The site on the ribosomal processing cysteine protease Prp from Bacillales posed a problem of mixed chemistry. A helix bearing both nonpolar and polar side chains ran into an acidic loop, so a binder had to cover hydrophobic surface while compensating any polar groups that it took out of water.

Target sequence: MIQVTIYRNDNRITAFKLSGHADSGPYGYDLVCAGVSAVSIGTVNAVMTLCDADLQIEQGEDGGYLYVQIPTNAVDNIEQVQLLFEGMLVSLQSIESEYGEFIKIRTL

Starting nanobody (VHH) sequence: EVQLVESGGGVVQPGGSLRLSCAASGFTVSTAPLYWYRQAAGIERELIASINGLGTTKYVDSVKGRFTISRDNSENTMYLQMNSLRAEDTGLYYCAAKALGPGSPLPELYWGQGTLVTVSS

The predicted pose of the binder on its target:
């Protein structure tokens, strides 16, 4: 089961956590893992390159864990950063809607 | 291999202008965050200008209105136009970029070797 946790404060995404996206599983799980990885890492790359945002990133050595936090300091282009992360969430929700047996998204 | 090569440094009088170039290879400048840093003698390297993948530029106050960062995607090159140069602008100028390196899905910071700018009469 891929676990996605979205952290919010004042209606803004402040961080997200992803686990289980590199785990082995039945057929179909590998496709969902690839899709979740592409969306999440692709979004992190877009935020870092397009917005030049300094994100705090923790990765597991085997790639099965990712924690990304927007720093509490002033972040330039915060509206564009939020748009990209909201787009990430919409994409992950689309995956969840078809593959809910493999992925769960929660907001804290 | 990611490489950045600066050029265009030299000796110029106060009030003069110089254009620095930073030729990139091993990555495409079009969406990469690109930077100019300056290092004066006895001081740590300072970020003075940046341009992100959206084209948004930022400058430290001491160069605002005098320096302009830009990129030319067709030449895979970044520039720093320096106008109204002052003695305090003397130093070693480095370009830098965040680019995807081998074996990492996340961008890493790469540096050039630097080009010397001397502002003196």
């Amino acid at each position: 089961m891929i676990q996605v946790t979205i952290y919010r404060n004042d209606n803004r995404i402040t961080a997200f956590k992803l686990s289980g996206h590199a785990d082995s599983g039945p057929y179909g799980y590998d496709l969902v893992c690839a899709g979740v990885s592409a969306v999440s890492i692709g979004t992190v790359n877009a935020v870092m390159t397009l917005c030049d945002a300094d994100l705090q990133i923790e990765q597991g050595e085997d790639g099965g864990y990712l924690y990304v936090q927007i720093p509490t300091n002033a972040v330039d282009n915060i509206e564009q950063v939020q748009l990209l992360f909201e787009g990430m969430l919409v994409s992950l929700q689309s995956i969840e809607s078809e593959y809910g047996e493999f992925i769960k998204i929660r907001t804290l | 291999e990611v490489q950045l090569v600066e050029s265009g440094g030299g000796v110029v009088q106060p009030g003069g202008s110089l254009r620095l170039s930073c030729a990139a290879s091993g990555f495409t400048v079009s969406t990469a965050p690109l930077y100019w840093y300056r290092q004066a003698a006895g001081i740590e390297r300072e970020l003075i200008a940046s341009i992100n993948g959206l084209g948004t530029t930022k400058y430290v106050d001491s160069v605002k209105g005098r320096f302009t960062i830009s990129r030319d995607n067709s030449e895979n090159t970044m520039y720093l136009q320096m106008n109204s140069l002052r003695a305090e602008d003397t130093g070693l100028y480095y370009c830098a970029a965040k680019a995807l390196g081998p074996g990492s899905p996340l961008p890493e910071l790469y540096w050039g070797q630097g080009t010397l700018v001397t502002v003196s009469s």

All structures and outcomes described here were computed, and none should be taken as an experimental result. Residues were numbered sequentially along each chain, without an antibody numbering scheme. Each step was compared with the parent sequence, meaning the best design up to that point.

## Step 1: position 35

The mutation of Y to P at position 35, in CDR1, was computed to be highly unfavorable. Y35 had lain against target D52 and hydrogen-bonded to it, whereas the proline variant could not be placed reliably on the target. Proline has no hydrogen-bond donor and may also have distorted the local backbone.

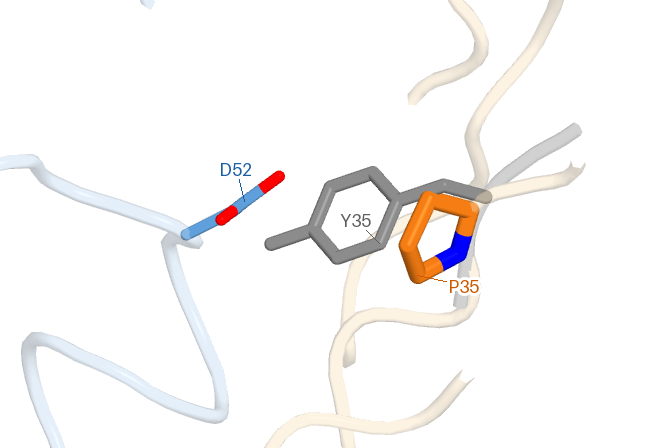
Y to P at position 35 beside target D52, with the old side chain in gray, the new one in orange and the target in blue. These views use one predicted model apiece and draw its polar contacts as dashes; the text counts only contacts that most of the models share.

## Step 2: position 33

Changing P to A at position 33, also in CDR1, made the modelled interaction stronger, and the variant became the parent sequence. Proline had touched target T49 and D52, while alanine touched only D52. In CDR3, however, K98 gained a hydrogen bond to the backbone of target M48, and L106 and P107 reached target I41 and N45, respectively. The smaller residue may have let neighboring loops settle more closely.

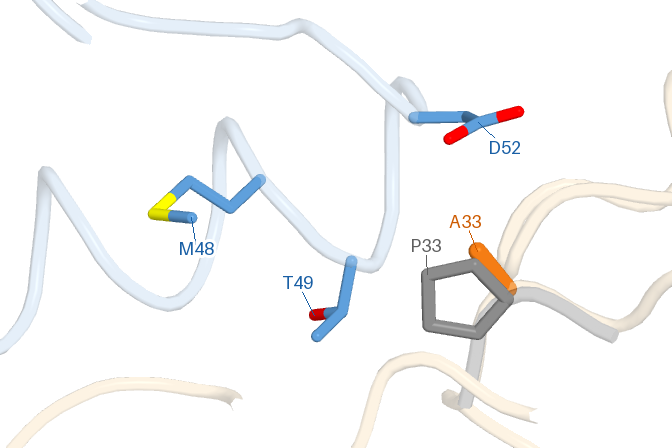
P to A at position 33, with target M48, T49 and D52.

## Step 3: position 54

With L to R at position 54, in CDR2, predicted binding was much weaker. Leucine had rested against target L50 and Q80 and shared a backbone hydrogen bond with L50. Arginine gave no dependable binding geometry, perhaps because its charge was poorly accommodated beside the target's leucine.

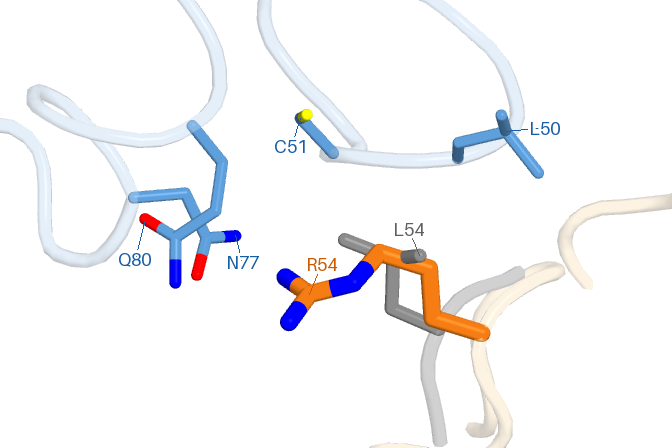
L to R at position 54, with target L50, C51, N77 and Q80.

## Step 4: position 100

The mutation of L to K at position 100, in CDR3, left the prediction essentially unchanged and was not retained. Both side chains merely grazed target N45, which suggested that this position was exposed enough to tolerate a charge.

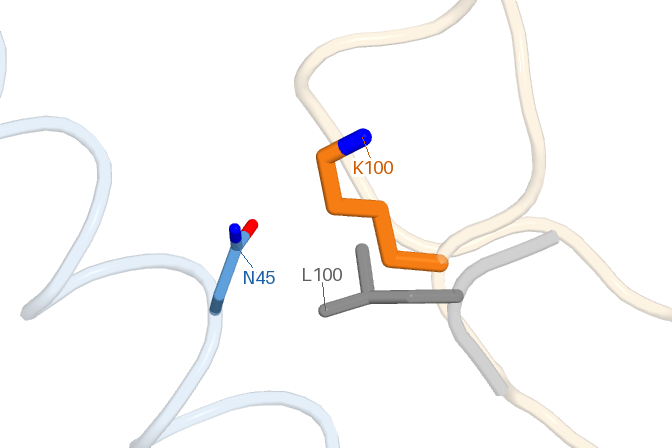
L to K at position 100, near target N45.

## Step 5: positions 56 and 105

Combining T to G at position 56 with P to I at position 105 was neutral in the calculation, so the parent sequence stood. In CDR2, glycine gave up only a marginal contact with target N77. In CDR3, isoleucine kept the hydrogen bond to target N45, which came from the binder's backbone and evidently did not require proline.

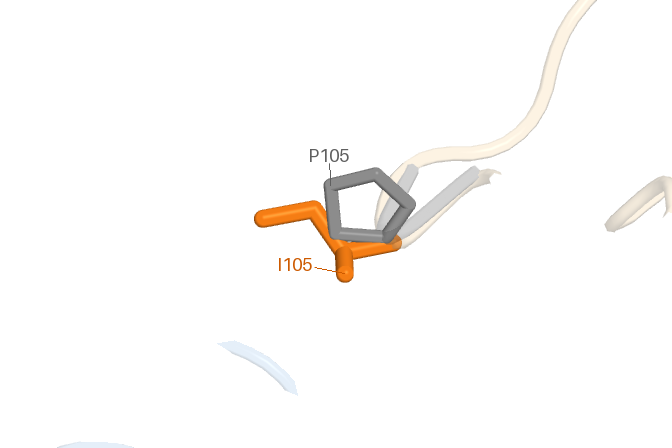
P to I at position 105, with no target residue near enough to be drawn.

## Step 6: position 33

The calculation strongly disfavored A to F at position 33. Alanine had fitted against target D52, but with phenylalanine no convincing complex emerged. The aromatic ring was probably too large for the space between CDR1 and the end of the target helix.

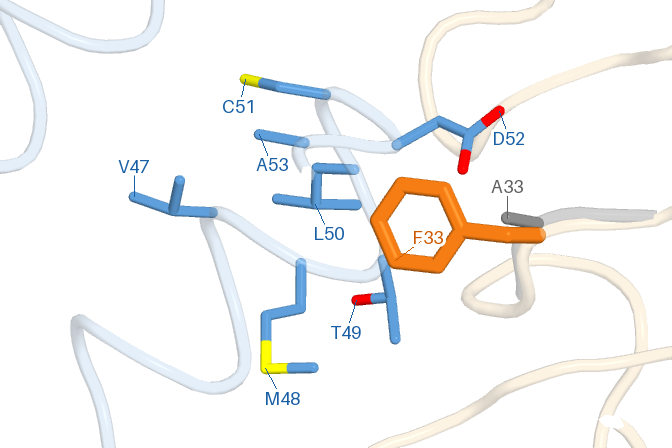
A to F at position 33, overlaid on the pose of the parent sequence, with target V47 through A53.

## Step 7: positions 105 and 107

Two CDR3 mutations, P to G at position 105 and P to V at position 107, together came out ahead in the prediction and were carried forward. G105 preserved the backbone hydrogen bond to target N45. V107 covered target N45, M48 and T49 as proline had, and added a backbone hydrogen bond of its own to N45.

Unlike proline, valine has a backbone NH to donate, a plausible source of the gain, although neither mutation was tested alone. The gain came despite the loss of contacts from binder L54 to target Q80 and binder L106 to target I57, and of the hydrogen bond from binder K98 to target M48.

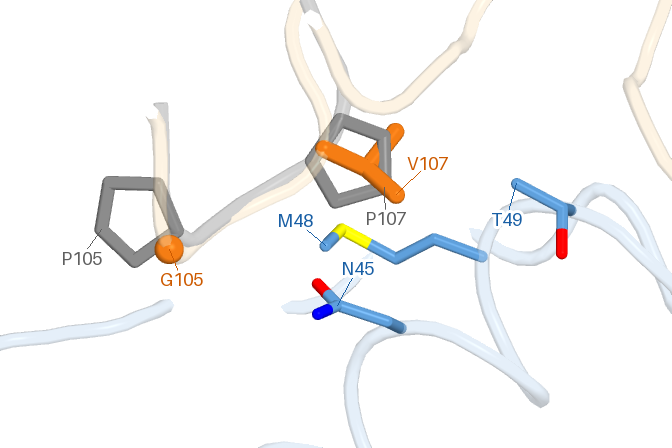
P to G at position 105 and P to V at position 107, with target N45, M48 and T49.

## Step 8: positions 33 and 52

Pairing A to V at position 33 with N to I at position 52 made the modelled interaction far weaker. Valine kept the contacts that alanine by then made with target T49 and D52. In CDR2, N52 had hydrogen-bonded to the backbone of target L50 and lain along L50, C51 and D52, whereas isoleucine only skimmed the surface.

Binder G53 and L54 also lost their backbone hydrogen bonds, and binder T31 parted from target L50. Removing the amide may have unseated CDR2, but a contribution from valine could not be excluded.

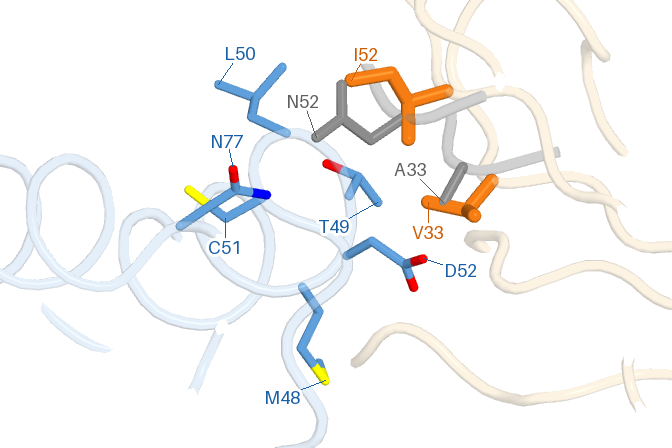
A to V at position 33 and N to I at position 52, with target M48 through D52 and N77.

## Step 9: position 107

Predicted binding was weaker after the mutation of V to L at position 107. Leucine retained the backbone hydrogen bond to target N45 and the packing against N45 and M48, but no longer covered T49. Binder T31 and A33 also lost their contacts, although binder N52 gained a hydrogen bond to target D52 and binder L106 reached target V44. The longer side chain may have tilted CDR1 away from the helix.

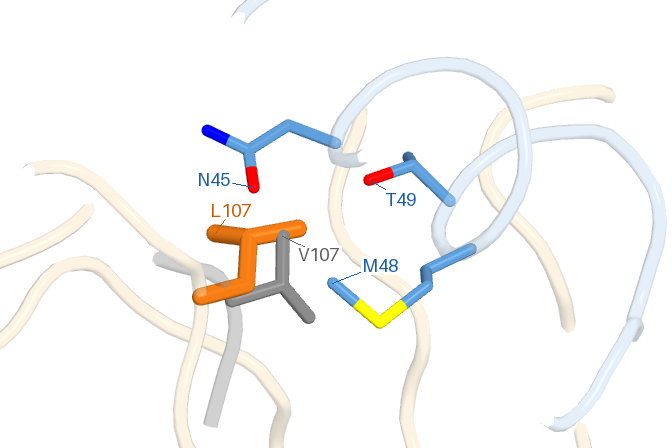
V to L at position 107, with target N45, M48 and T49.

## Step 10: positions 33 and 106

The variant with A to L at position 33 and L to V at position 106 came out behind in the prediction. L33 still met target T49 and D52, but binder N52 stopped packing against target C51 and D52, and binder T31 left target L50. In CDR3, the shorter V106 only brushed target I41, on which leucine had rested. Crowding at one position, lost reach at the other, or both could have been responsible.

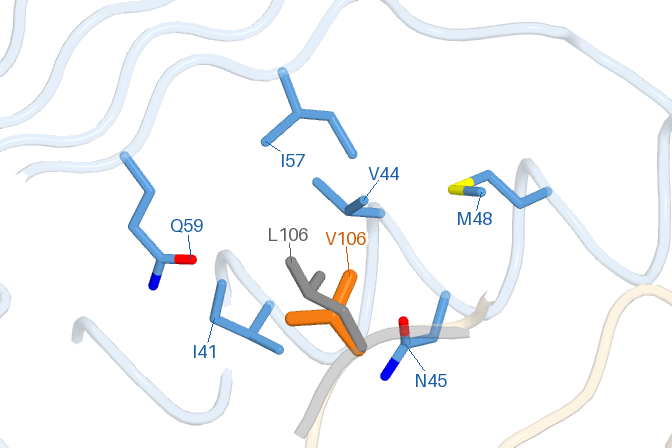
L to V at position 106, with target I41, V44, N45, M48, I57 and Q59.

## Step 11: position 54

Changing L to S at position 54 was computed to be very unfavorable. Serine scarcely reached target L50 and lost the backbone hydrogen bond to it, while binder T31, A33 and N52 each lost a contact. Leucine's nonpolar bulk had probably helped to hold this part of the binder in place.

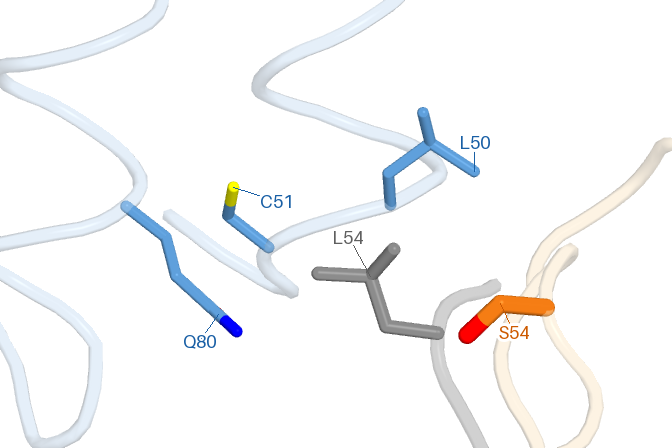
L to S at position 54, with target L50, C51 and Q80.

## Step 12: position 98

The mutation of K to E at position 98, in CDR3, was heavily disfavored by the calculation. Lysine had formed salt bridges with target D52 and D54, and the glutamate variant found no reliable bound arrangement. Repulsion between the new carboxylate and the two aspartates was the likely cause.

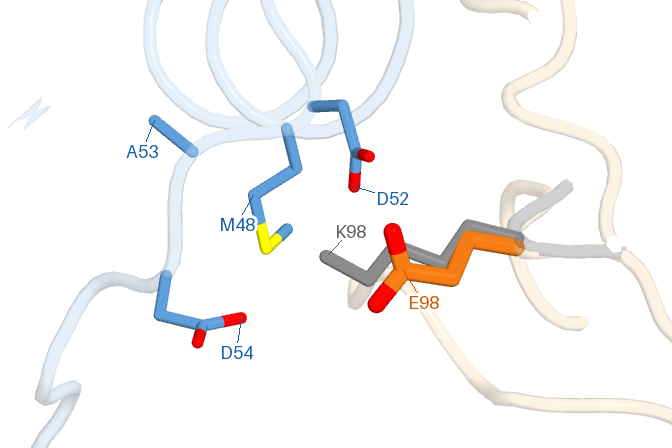
K to E at position 98, overlaid on the pose of the parent sequence, with target M48, D52, A53 and D54.

## Step 13: position 54

The modelled interaction got weaker with L to V at position 54. Valine still lay against target L50, but the backbone hydrogen bond to that residue disappeared. Keeping a nonpolar contact may have made valine less costly than serine, even though its shorter, beta-branched side chain could not fully replace leucine.

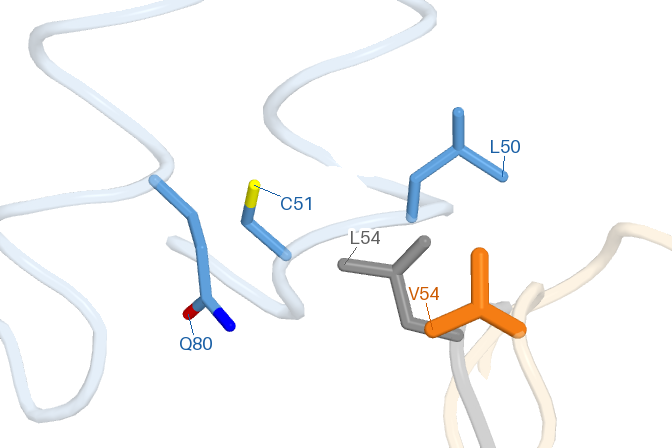
L to V at position 54, with target L50, C51 and Q80.

## Step 14: positions 53 and 56

Together, G to V at position 53 and T to R at position 56 came out far behind in the prediction. Valine touched target T49 and L50 but lacked glycine's backbone hydrogen bond to T49, and binder T31, A33 and N52 each lost a contact. Arginine just reached target Q80, where threonine had had no consistent partner. Disruption of the close CDR2 approach by valine seemed the likelier cause, though the two effects were not separated.

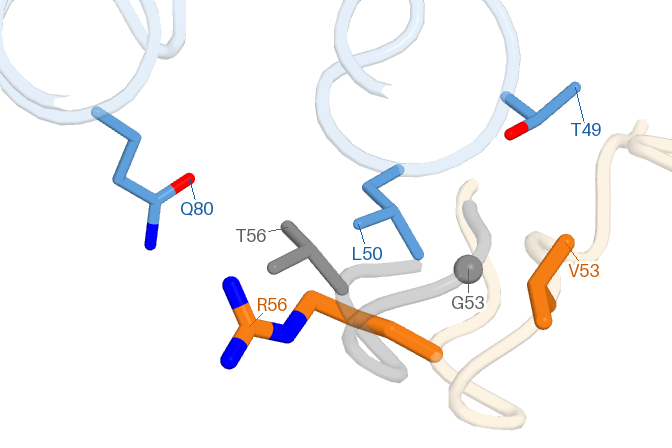
G to V at position 53 and T to R at position 56, with target T49, L50 and Q80.

## Step 15: position 105

Predicted binding was about the same with G to S at position 105, and glycine was kept. Serine made the same backbone hydrogen bond to target N45 as glycine, proline and isoleucine had, suggesting that the side chain mattered little.

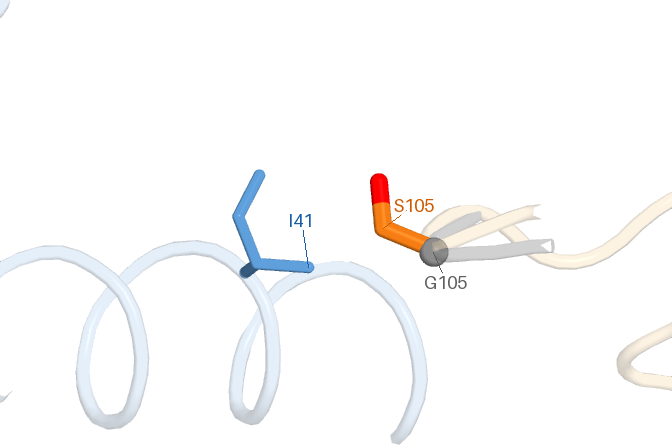
G to S at position 105, near target I41.

## Step 16: position 28

The mutation of T to S at position 28, in CDR1, made no appreciable difference to the calculation and was not adopted. Neither residue had a persistent contact with the target, so removing the methyl group presumably left the interface undisturbed.

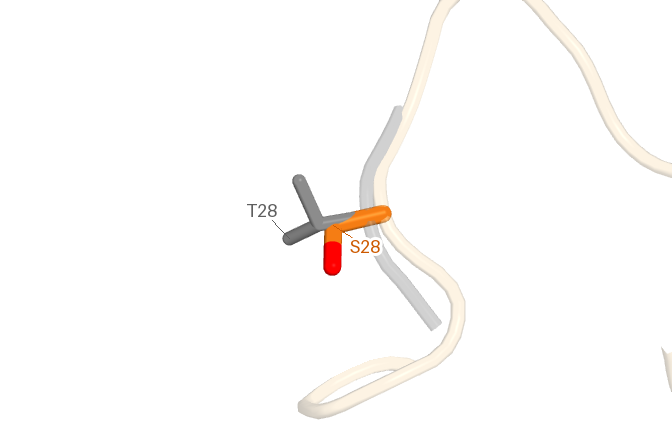
T to S at position 28, with no target residue close enough to show.

## Step 17: position 53

Changing G to E at position 53 greatly weakened predicted binding. Glycine had shared a backbone hydrogen bond with target T49, whereas the glutamate variant had no well-defined position on the target. There was probably little room for a side chain, and a negative charge would also be poorly suited to the carbonyls at the end of a helix.

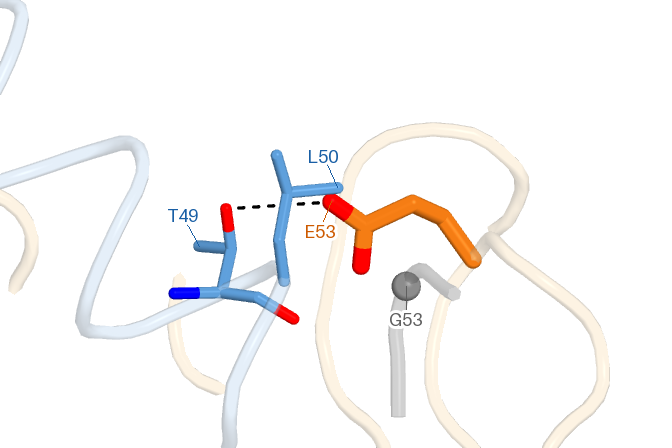
G to E at position 53, with target T49 and L50.

## Step 18: position 54

The mutation of L to G at position 54 was computed to be unfavorable. Glycine kept only a faint contact with target L50 and lost the backbone hydrogen bond, while binder T31, A33 and N52 loosened as they had with serine. This again suggested a role for leucine's packing, but the contacts did not explain why glycine cost less than serine.

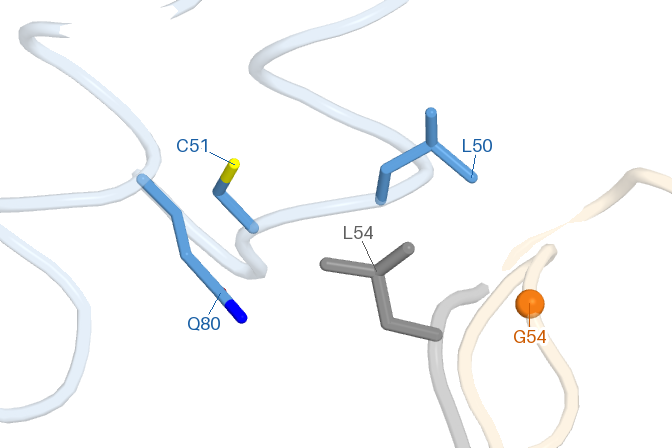
L to G at position 54, with target L50, C51 and Q80.

## Step 19: position 35

The calculation favored Y to H at position 35, and the mutation was retained. Like tyrosine, histidine lay against target D52 and hydrogen-bonded to it. Binder K98 gained a hydrogen bond to the backbone of that aspartate and binder L106 regained target I57, while binder T31 lost target L50. The smaller ring may have preserved the polar contact while letting the acidic loop sit closer to CDR3.

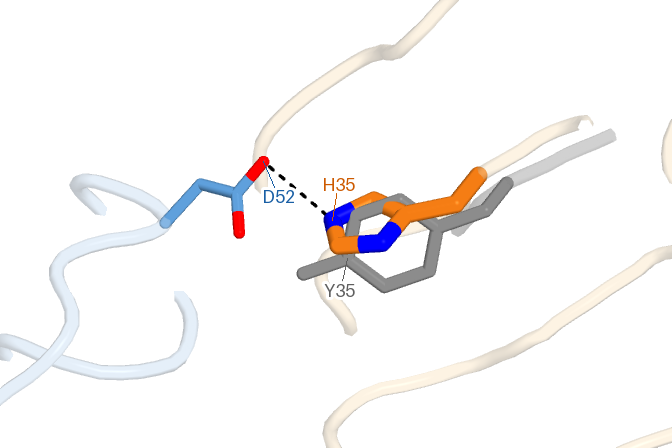
Y to H at position 35, beside target D52.

## The resulting design and the demands of the site

The best design came from step 19 and combined P to A at position 33, Y to H at position 35, P to G at position 105 and P to V at position 107. Its predicted binding was far stronger than that of the starting nanobody, and its interface was modelled with confidence.

Final sequence: EVQLVESGGGVVQPGGSLRLSCAASGFTVSTAALHWYRQAAGIERELIASINGLGTTKYVDSVKGRFTISRDNSENTMYLQMNSLRAEDTGLYYCAAKALGPGSGLVELYWGQGTLVTVSS

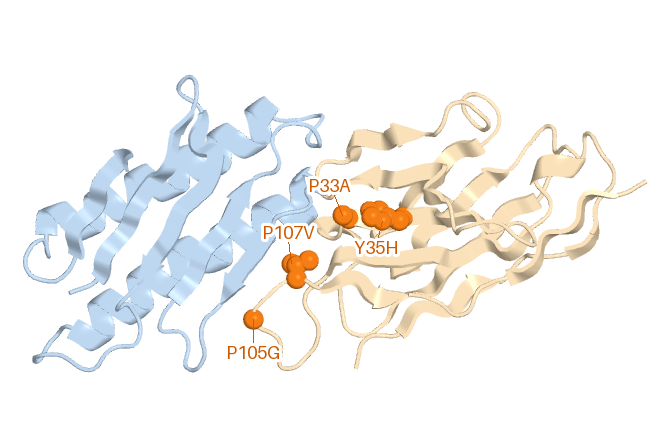
The whole final complex, with the target in pale blue, the binder in pale orange and the side chains that differ from the start as orange spheres.

At the target's acidic loop, the predictions favored a positive charge at binder position 98, where lysine bridged target D52 and D54, and a hydrogen-bond donor at position 35, with histidine ahead of tyrosine. Binder K58 formed a further salt bridge with target D76 but was never varied. Position 33 was best served by the small alanine, although valine and leucine were tried only alongside other mutations.

At the end of the target helix, the preferred CDR2 had an amide at position 52 to bond with the backbone of target L50, glycine at position 53 for a close approach, and leucine at position 54 for nonpolar packing. Along the helix, the favored CDR3 placed L106 against target I41 and I57, and V107 against target N45, M48 and T49, with a backbone hydrogen bond to N45. Binder positions 28, 100 and 105 tolerated the substitutions tried.

The predictions argued most strongly against proline at binder position 35, an aromatic ring at 33, glutamate at 53 or 98, and a charged or polar replacement for leucine at 54. Overall, they favored compact residues where the two chains came closest, aliphatic side chains of the proper length along the helix, and donors and positive charge facing the aspartates.